# Shaping a minibinder against an IraD/Gp25-like protein

The starting design is a 65-residue minibinder with two strands and two helices, set against an IraD/Gp25-like domain-containing protein from Persicobacter. All structures and binding changes here come from computation, not measurement.

Target sequence: MDLELGTGWHFPTTFNEEESIEMVHGKQDIHQSLRILLSTKPGERPIFFDYGCNLHLLLFESITEELKVRISSTVSKAIEQFEKRITVDKVSVDDSEQADGKVNIMIDYTINKSQTTGNFIFPYYLD

Starting design: GKRYAIEVEFRALSKKQKKILMARINELMKNLKSEDAVKKAVREIRELFKEYGVKNYVIEPYELQ

The predicted pose of the binder on its target:
Amino acid sequence: MDLELGTGWHFPTTFNEEESIEMVHGKQDIHQSLRILLSTKPGERPIFFDYGCNLHLLLFESITEELKVRISSTVSKAIEQFEKRITVDKVSVDDSEQADGKVNIMIDYTINKSQTTGNFIFPYYLD
Amino acid sequence: GKRYAIEVEFRALSKKQKKILMARINELMKNLKSEDAVKKAVREIRELFKEYGVKNYVIEPYELQ
């Protein structure tokens, strides 16, 4: 199958359609869960006061290597606590667009049940 | 300038293969500043999966907002 790139670019190259669809749905579900978690400030949810990630407390400073370690630890701990379906393999911080008010947090993970590996990119805007 | 990202999902055959593949994929995703760069990166990731015998995967490129 030869797929052309366009808006919403997707390259489904798999052994069968059913496994590809399940894989995509699982990825989308995990990514949405992570997006909600990382964009939620602890205390924003009335019943689940601990839910969320304290990224907002870290990302108003100049990004040093020390701060990148703190960001990585903070993200990893939030995911470990609140997204039990995955194991975080690595968290990286791309600050190449910081002058434009944007930082990308890159998360490599493995889904525990399937041992499927993926990545998620969380853009954080400093404004 | 416009920036792009690529999200992948795949099953590696071993933990060692997983680490090697993610490292090489992350390198290919650096500096995605044009549609042509994205198309090249996607092709290279597909070739990488073929090289390592990965059959179950998703490659999803998109434009960063």
């Amino acid at each position: 199958m030869d797929l052309e790139l366009g808006t919403g670019w997707h390259f489904p190259t798999t052994f069968n359609e059913e496994e590809s669809i399940e894989m995509v749905h699982g990825k989308q579900d995990i990514h949405q869960s992570l997006r909600i978690l990382l964009s939620t400030k602890p205390g924003e949810r009335p019943i689940f006061f601990d839910y969320g990630c304290n990224l907002h407390l870290l990302l108003f400073e100049s990004i040093t290597e020390e701060l990148k370690v703190r960001i990585s630890s903070t993200v990893s701990k939030a995911i470990e606590q609140f997204e039990k379906r995955i194991t975080v393999d690595k968290v990286s911080v791309d600050d190449s667009e910081q002058a434009d008010g944007k930082v990308n947090i890159m998360i490599d993970y493995t889904i525990n049940k399937s041992q499927t590996t993926g990545n998620f990119i969380f853009p954080y805007y400093l404004d | 300038g416009k920036r792009y990202a690529i999200e992948v999902e795949f099953r590696a055959l071993s933990k060692k293969q997983k680490k090697i593949l993610m490292a090489r994929i992350n390198e290919l995703m650096k500096n995605l500043k044009s549609e042509d760069a994205v198309k090249k990166a996607v092709r290279e990731i597909r070739e990488l999966f073929k090289e390592y015998g990965v059959k179950n995967y998703v490659i999803e490129p998109y434009e960063l907002q």

The binder's first strand pairs with a target strand, Val8 and Phe10 making backbone hydrogen bonds to target Asn119 and Thr117. Its first helix presents Lys18 and Asn26 to the target's acidic Asp89 and Asp108. The second helix rests on target Trp9 and Phe11, and the second strand reaches target Met23 and Lys27.

Each candidate is made from, and compared with, the reference: the best design so far. Substitutions always belong to the binder, and because they come in pairs, individual effects can only be inferred.

## The strands and their neighbours

Candidate 1 is Ile59Ala/Glu60Val, in the second strand, where Ile59 grazes target Trp9 and Phe11 and Glu60 forms a salt bridge with target Lys27. The pair is expected to hurt greatly. No reliable binding position emerges, perhaps because valine cannot pair with a charge and alanine leaves the strand less supported.

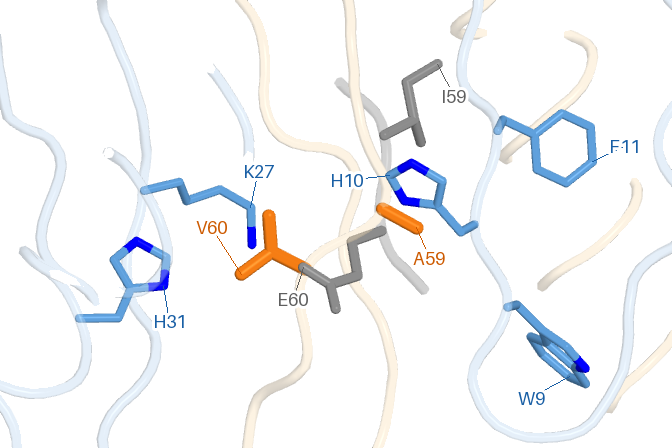
Ile59Ala/Glu60Val is overlaid on the reference pose near target Trp9, Phe11 and Lys27, with old side chains gray, new ones orange and target residues blue. The close-ups each come from a single predicted structure, whose polar contacts are dashed; the text follows the consensus of the predictions, so the two can differ.

Candidate 2, Ile6Val/Pro61Ala, alters both strands. The backbone of Ile6 bonds to target Asn119, while Pro61 lies against target Trp9 and bonds to its backbone. Predicted affinity hardly moves, and the reference stays. Val6 keeps its bond but Ala61 loses steady contact, suggesting that this link to Trp9 is dispensable.

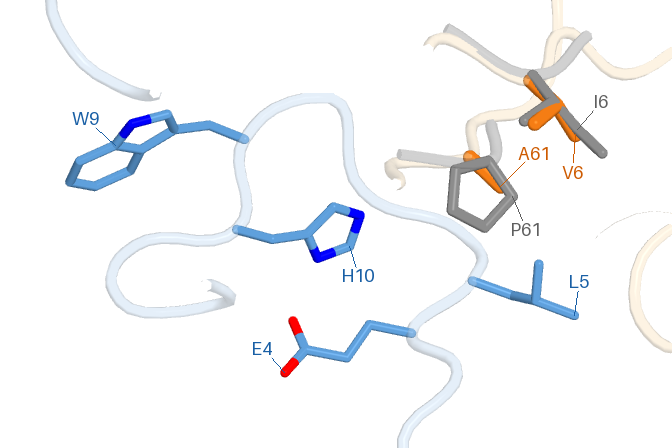
Ile6Val/Pro61Ala is shown with target Leu5, Trp9 and His10.

In candidate 3, Val8Met/Pro61Glu replaces strand residues whose backbones pair with target Asn119 and Trp9, respectively. It underperforms badly in silico. Its placement is uncertain; methionine may crowd the paired strands, or glutamate may sit poorly beside the aromatic ring.

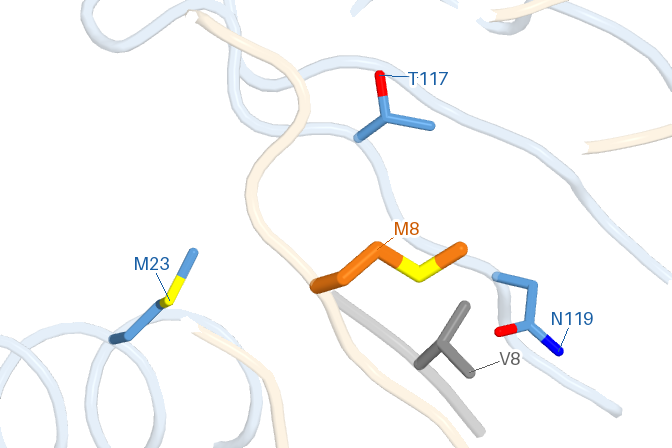
Val8Met is overlaid on the reference pose beside target Met23, Thr117 and Asn119.

Candidate 4 carries Lys18Asn/Leu64Tyr. On the first helix, Lys18 makes a salt bridge to target Asp89, bonds to Thr110 and touches Thr117; in the binder's tail, Leu64 brushes target Lys102 and Asn104. Affinity is expected to fall sharply. No dependable pose is available, but asparagine lacks lysine's reach and charge, a plausible cause.

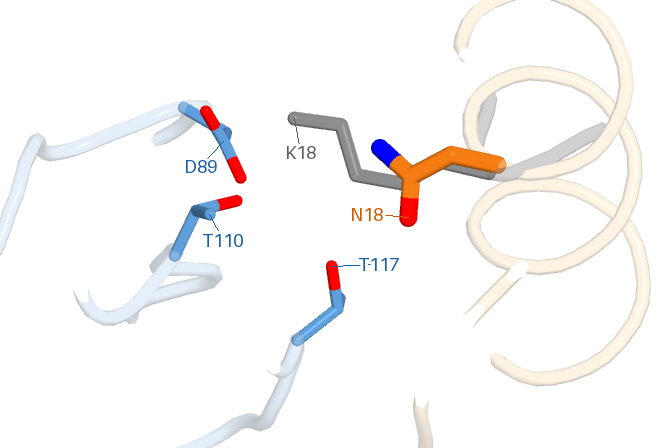
Lys18Asn is overlaid on the reference pose near target Asp89, Thr110 and Thr117.

Candidate 5 is Asn56Pro/Val58Thr, at the entrance to the second strand. Asn56 contacts target Phe15 and Met23, and Val58 contacts target Met23 and Val24. The change is expected to help and becomes the reference. Pro56 has no stable partner, and Thr58 only skims target Lys27. The binder shifts, however: Arg3 gains a salt bridge to target Asp94 and Tyr57 meets target Met23 and Thr116, while Glu7 leaves target His31 and Val8 loses its bond to the backbone of target Asn119. The benefit may come from this repositioning, possibly aided by proline stiffening the loop.

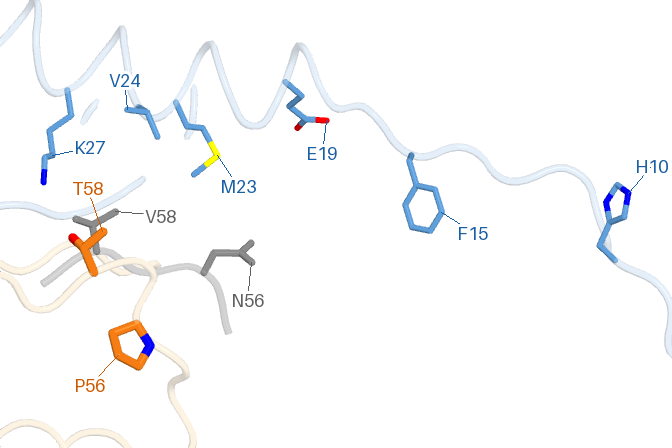
Asn56Pro/Val58Thr appears with target Phe15, Met23, Val24 and Lys27.

## The acidic patches and the paired strand

Candidate 6 introduces Arg3Leu/Glu9Ala. Loop residue Arg3 forms salt bridges with target Asp94 and Glu97 and bonds to Ser96; first-strand Glu9 leans on target Thr116. A large loss of affinity is predicted. The binder cannot be placed reliably, possibly because both substitutions offer nonpolar groups to polar surfaces.

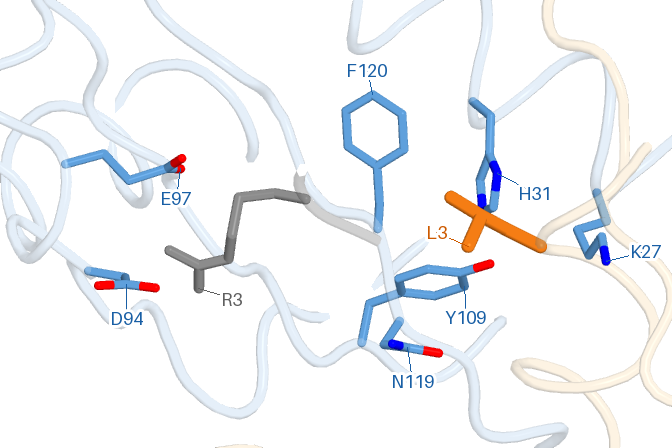
Arg3Leu is overlaid on the reference pose near target Asp94 and Glu97.

Candidate 7, Lys18Arg/Asn26Lys, changes the first-helix residues that engage target Asp89 and Asp108. It underperforms in silico. Yet Arg18 keeps the salt bridge, and Lys26 adds one to target Asp108, along with a hydrogen bond to Ser92. The cost may lie elsewhere, since Arg3 loses its bridge to target Asp94 and Met22 leaves target Thr117.

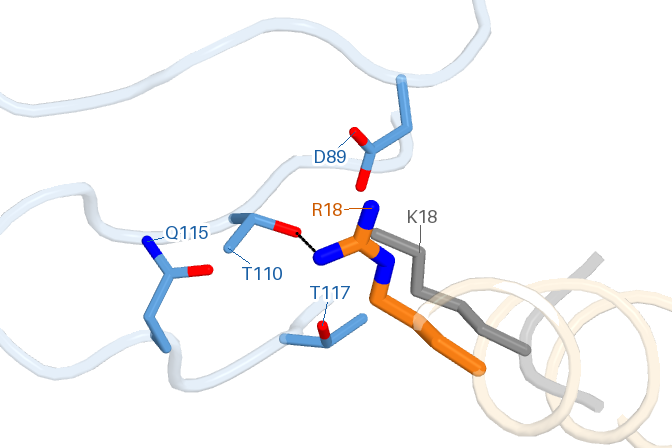
Lys18Arg is shown with target Asp89, Thr110 and Thr117.

With Arg3Ser/Pro61Ala, candidate 8 replaces the arginine facing target Asp94 and Glu97 and a proline that now lacks a steady partner. The computed result is about level, so neither is kept. Ser3 bonds to target Lys102, Ala61 meets target Trp9 and Phe11, and Glu7 regains target His31. These gains may offset the lost salt bridges.

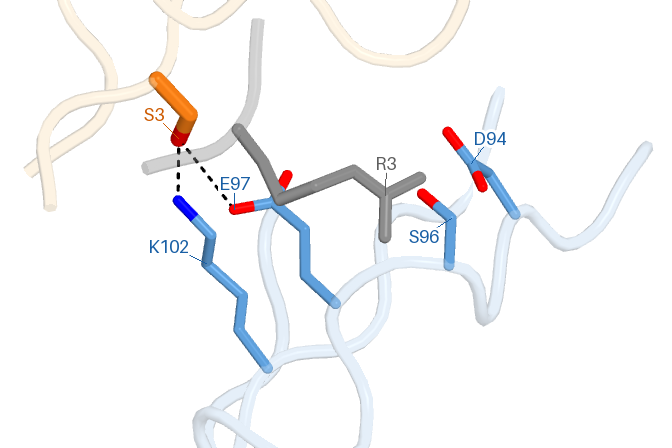
Arg3Ser appears among target Asp94, Ser96, Glu97 and Lys102.

Candidate 9 makes Val8Ala/Phe10Arg in the first strand. Val8 bonds through its backbone to target Asn119, and Phe10 both pairs with and rests against target Thr117. This is expected to reduce affinity severely. No convincing pose results; although strand pairing uses backbone atoms, hydrophobic side chains probably help hold that backbone in place.

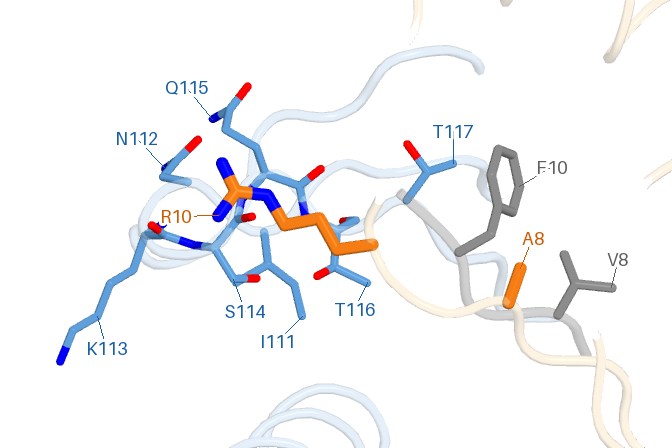
Val8Ala/Phe10Arg is overlaid on the reference pose beside target Gln115, Thr116 and Thr117.

Candidate 10, Glu9Lys/Tyr57Lys, changes a residue on each strand. Both touch target Thr116, and the tyrosine also covers target Met23. It falls far behind in silico, with no trustworthy placement. Losing aromatic packing could be responsible, as could adding positive charge near target Lys27.

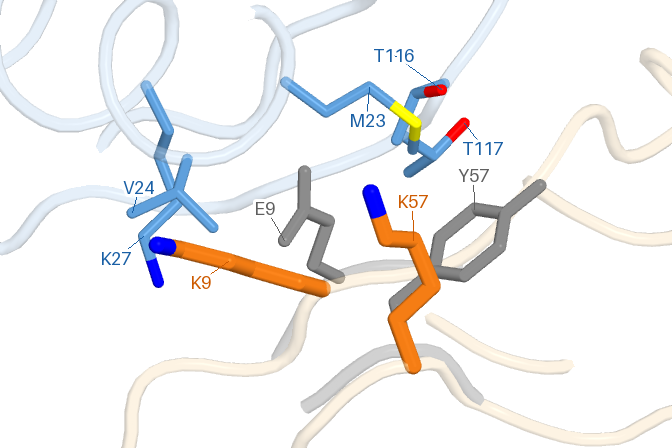
Glu9Lys/Tyr57Lys is overlaid on the reference pose near target Met23, Lys27 and Thr116.

In candidate 11, Glu9Asn/Lys18Arg alters the strand contact with target Thr116 and the helix's bridge to target Asp89. The combination is expected to hurt greatly, and its pose is unresolved. Because Arg18 preserves that bridge in candidate 7, suspicion leans toward the loss of Glu9.

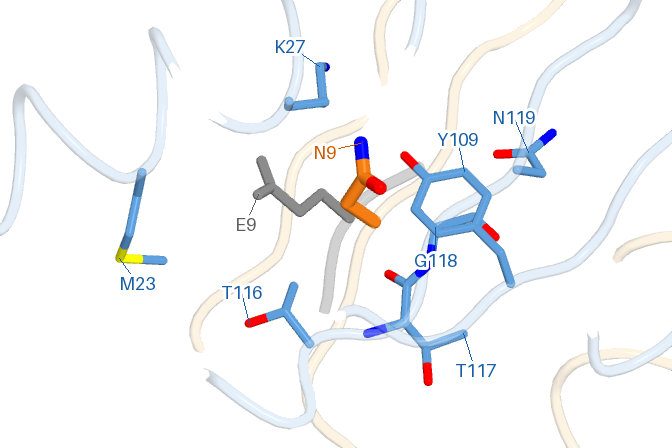
Glu9Asn is overlaid on the reference pose beside target Lys27 and Thr116.

Candidate 12 is Phe10Asn/Lys18His, replacing the strand and helix residues that converge on target Thr117. Predicted affinity drops steeply. The new contacts are uncertain, but asparagine lacks the ring's packing surface, and histidine, short and mostly neutral, seems a poor partner for target Asp89.

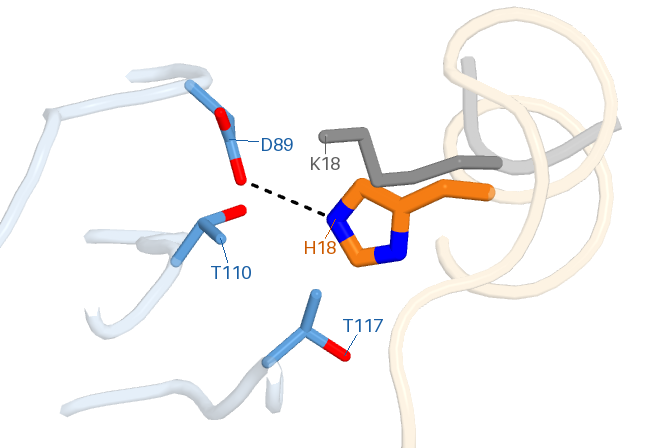
Lys18His is shown with target Asp89, Thr110 and Thr117.

## The first helix and the surrounding contacts

Candidate 13 brings Met29Asn/Lys33Arg. Met29, at the end of the first helix, lightly touches target Asn119; Lys33, in the following loop, has no lasting contact. It outperforms the reference in silico and replaces it. In a shifted pose, Arg33 lies against target Glu97 and forms a salt bridge with Asp100. Asn29 only brushes target Met106, Asn119 and Ile121, while Asn26 settles against target Met106. Arginine's broad charged tip plausibly suits the acidic target loop.

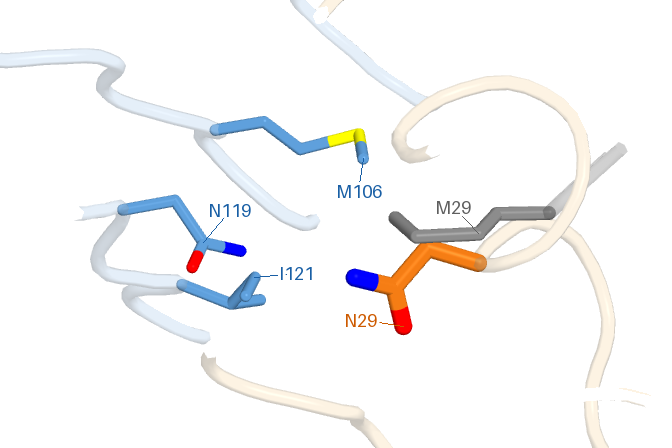
Met29Asn appears with target Met106, Asn119 and Ile121.

Candidate 14 combines Arg3Ser/Glu35Leu. Arg3 bridges to target Asp94 and Glu97, whereas second-helix Glu35 now has no steady partner. The pair is expected to enhance affinity and becomes the reference. Ser3 hydrogen-bonds to target Glu97 and Lys102, Asn29 rests more firmly on target Met106, and Leu35 makes no stable target contact. These contacts do not fully explain the gain. Arg3Ser also appears in the neutral candidate 8, so leucine or the changed surroundings may matter.

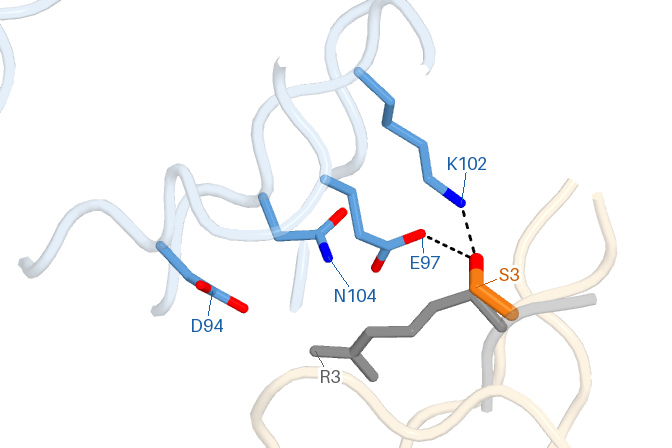
Arg3Ser is shown with target Asp94, Glu97 and Lys102.

Candidate 15 is Phe10Met/Asn26Gln. Phe10 lies on target Thr117, and Asn26 touches target Met106 while bonding to Asp108. The candidate underperforms by a wide margin in silico. The pose moves, and Gln26 keeps its partners and adds a bond to target Ser92. Met10 retains the backbone bond but not the packing, Asn29 leaves target Met106, and Leu64 leaves target Ile121. Extra hydrogen bonds apparently fail to repay the lost packing.

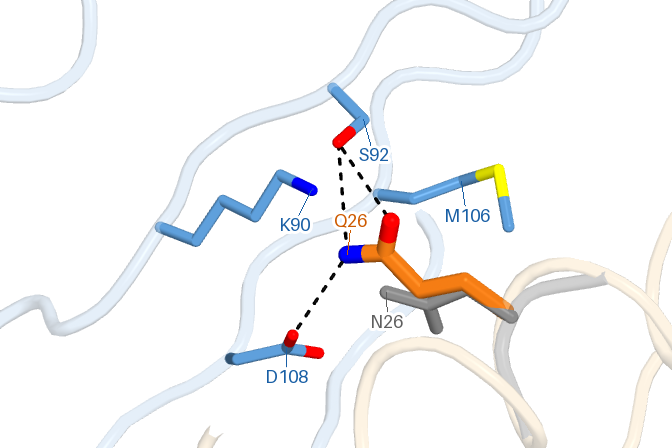
Asn26Gln appears near target Ser92, Met106 and Asp108, with the reference overlaid on the new pose.

In candidate 16, Ser3Arg/Glu7Asp replaces the serine bonded to target Glu97 and Lys102 and the first-strand glutamate bonded to target His31. It is expected to hurt. As the binder shifts, Arg3 recovers its salt bridges and Asp7 forms one with target Lys27, but the hydrogen bond to His31 disappears. The shorter acid may be unable to hold the same arrangement.

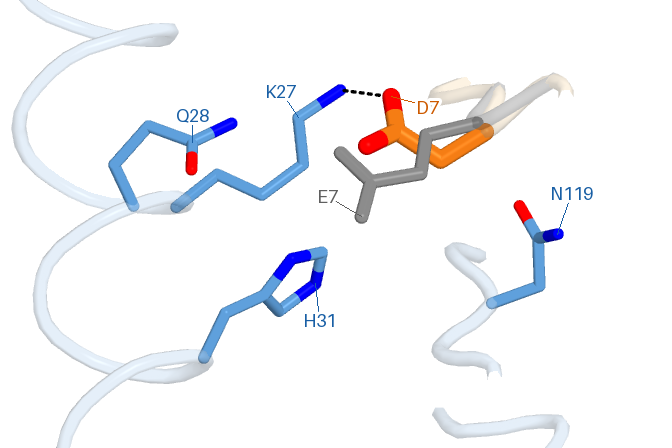
Glu7Asp appears near target Lys27 and His31, with the reference overlaid on the new pose.

Candidate 17 places Met22Ala/Asn29Tyr on the first helix. Met22 spans target Asp108, Thr117 and Asn119, and Asn29 contacts target Met106. Modelled binding is far weaker, with no clear pose. Alanine may leave a hollow against the target's sheet, while tyrosine may be too bulky at the helix end.

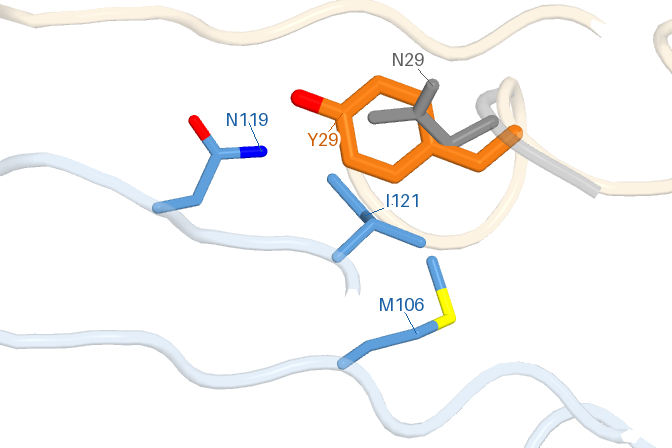
Asn29Tyr is overlaid on the reference pose beside target Met106, Asn119 and Ile121.

Candidate 18, Thr58Val/Glu60Ser, changes second-strand residues that hold target Lys27 by a hydrogen bond and a salt bridge, respectively. It is expected to reduce affinity. In the altered pose, Val58 returns to target Met23 and Val24, and Ser60 hydrogen-bonds to target Lys27. Losing the charge pair is a likely cost, as is the departure of Tyr57 and Leu64 from target Thr116 and Ile121.

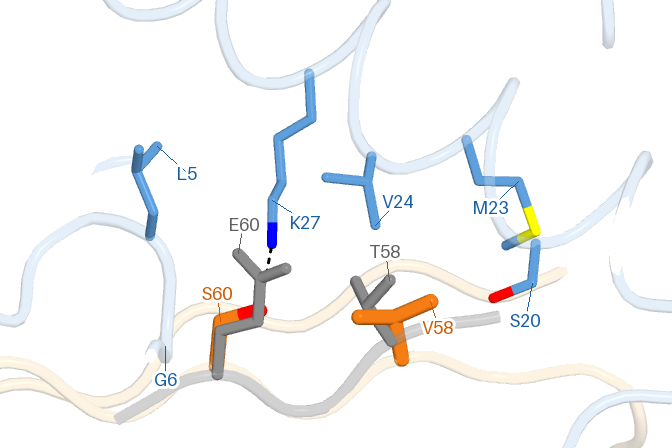
Thr58Val/Glu60Ser appears near target Met23, Val24 and Lys27, with the reference overlaid on the new pose.

Candidate 19 carries Arg11Leu/Met22Lys. Loop residue Arg11 grazes target Ser114 and Gln115, while Met22 covers target Asp108, Thr117 and Asn119. It underperforms heavily in silico. The binder moves, Leu11 meets target Thr116, and Lys22 forms a salt bridge with target Asp89 as Lys18 loses its own. The new lysine seems merely to displace an existing partner while giving up methionine's nonpolar cover.

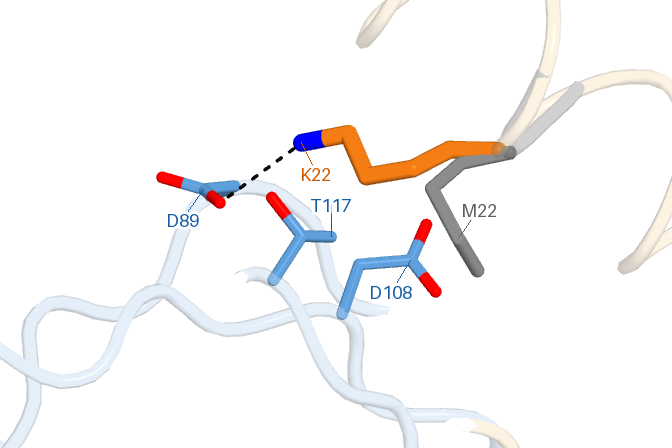
Met22Lys appears near target Asp89, Asp108 and Thr117, with the reference overlaid on the new pose.

## The interface as a whole

The best design is candidate 14, which carries Arg3Ser/Met29Asn/Lys33Arg/Glu35Leu/Asn56Pro/Val58Thr. It far outperforms the start in silico, and its interface is predicted with confidence.

Final design: GKSYAIEVEFRALSKKQKKILMARINELNKNLRSLDAVKKAVREIRELFKEYGVKPYTIEPYELQ

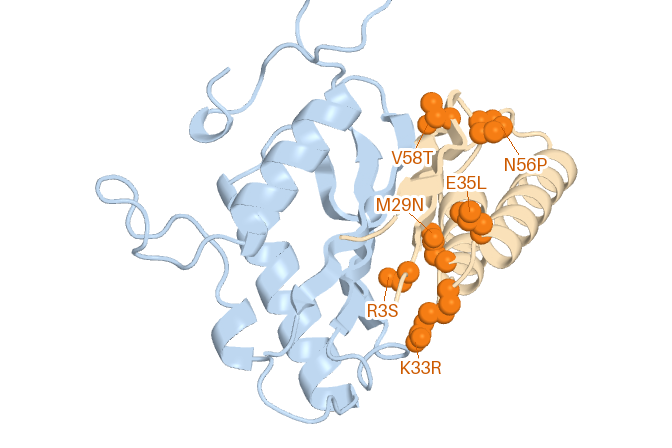
The final complex shows the target in pale blue and the binder in pale orange, with side chains that differ from the start as orange spheres.

The predictions favor a binder that preserves its central strand and helix contacts and adjusts their surroundings. On the first strand, that means backbone bonds to target Thr117 and Asn119, a compact hydrophobic Val8, an aromatic Phe10, and glutamates at 7 and 9 reaching target His31 and Thr116. On the first helix, they favor a long, positive Lys18 for target Asp89, a nonpolar Met22 across the sheet, and a short amide at 26 for target Asp108.

Around this centre, the preferred combination has Arg33 at target Glu97 and Asp100, a small polar Ser3 at target Glu97 and Lys102, a modest Asn29 at target Met106, and Thr58 with acidic Glu60 at target Lys27. Pro56 and Leu35 accompany gains without steady contacts of their own, though no substitution is tested alone.

The predictions disfavor pairs that remove Glu9 or Phe10, replace Lys18, or shrink or charge Met22. They also caution against adding a salt bridge or hydrogen bond at the expense of existing packing and charge pairs.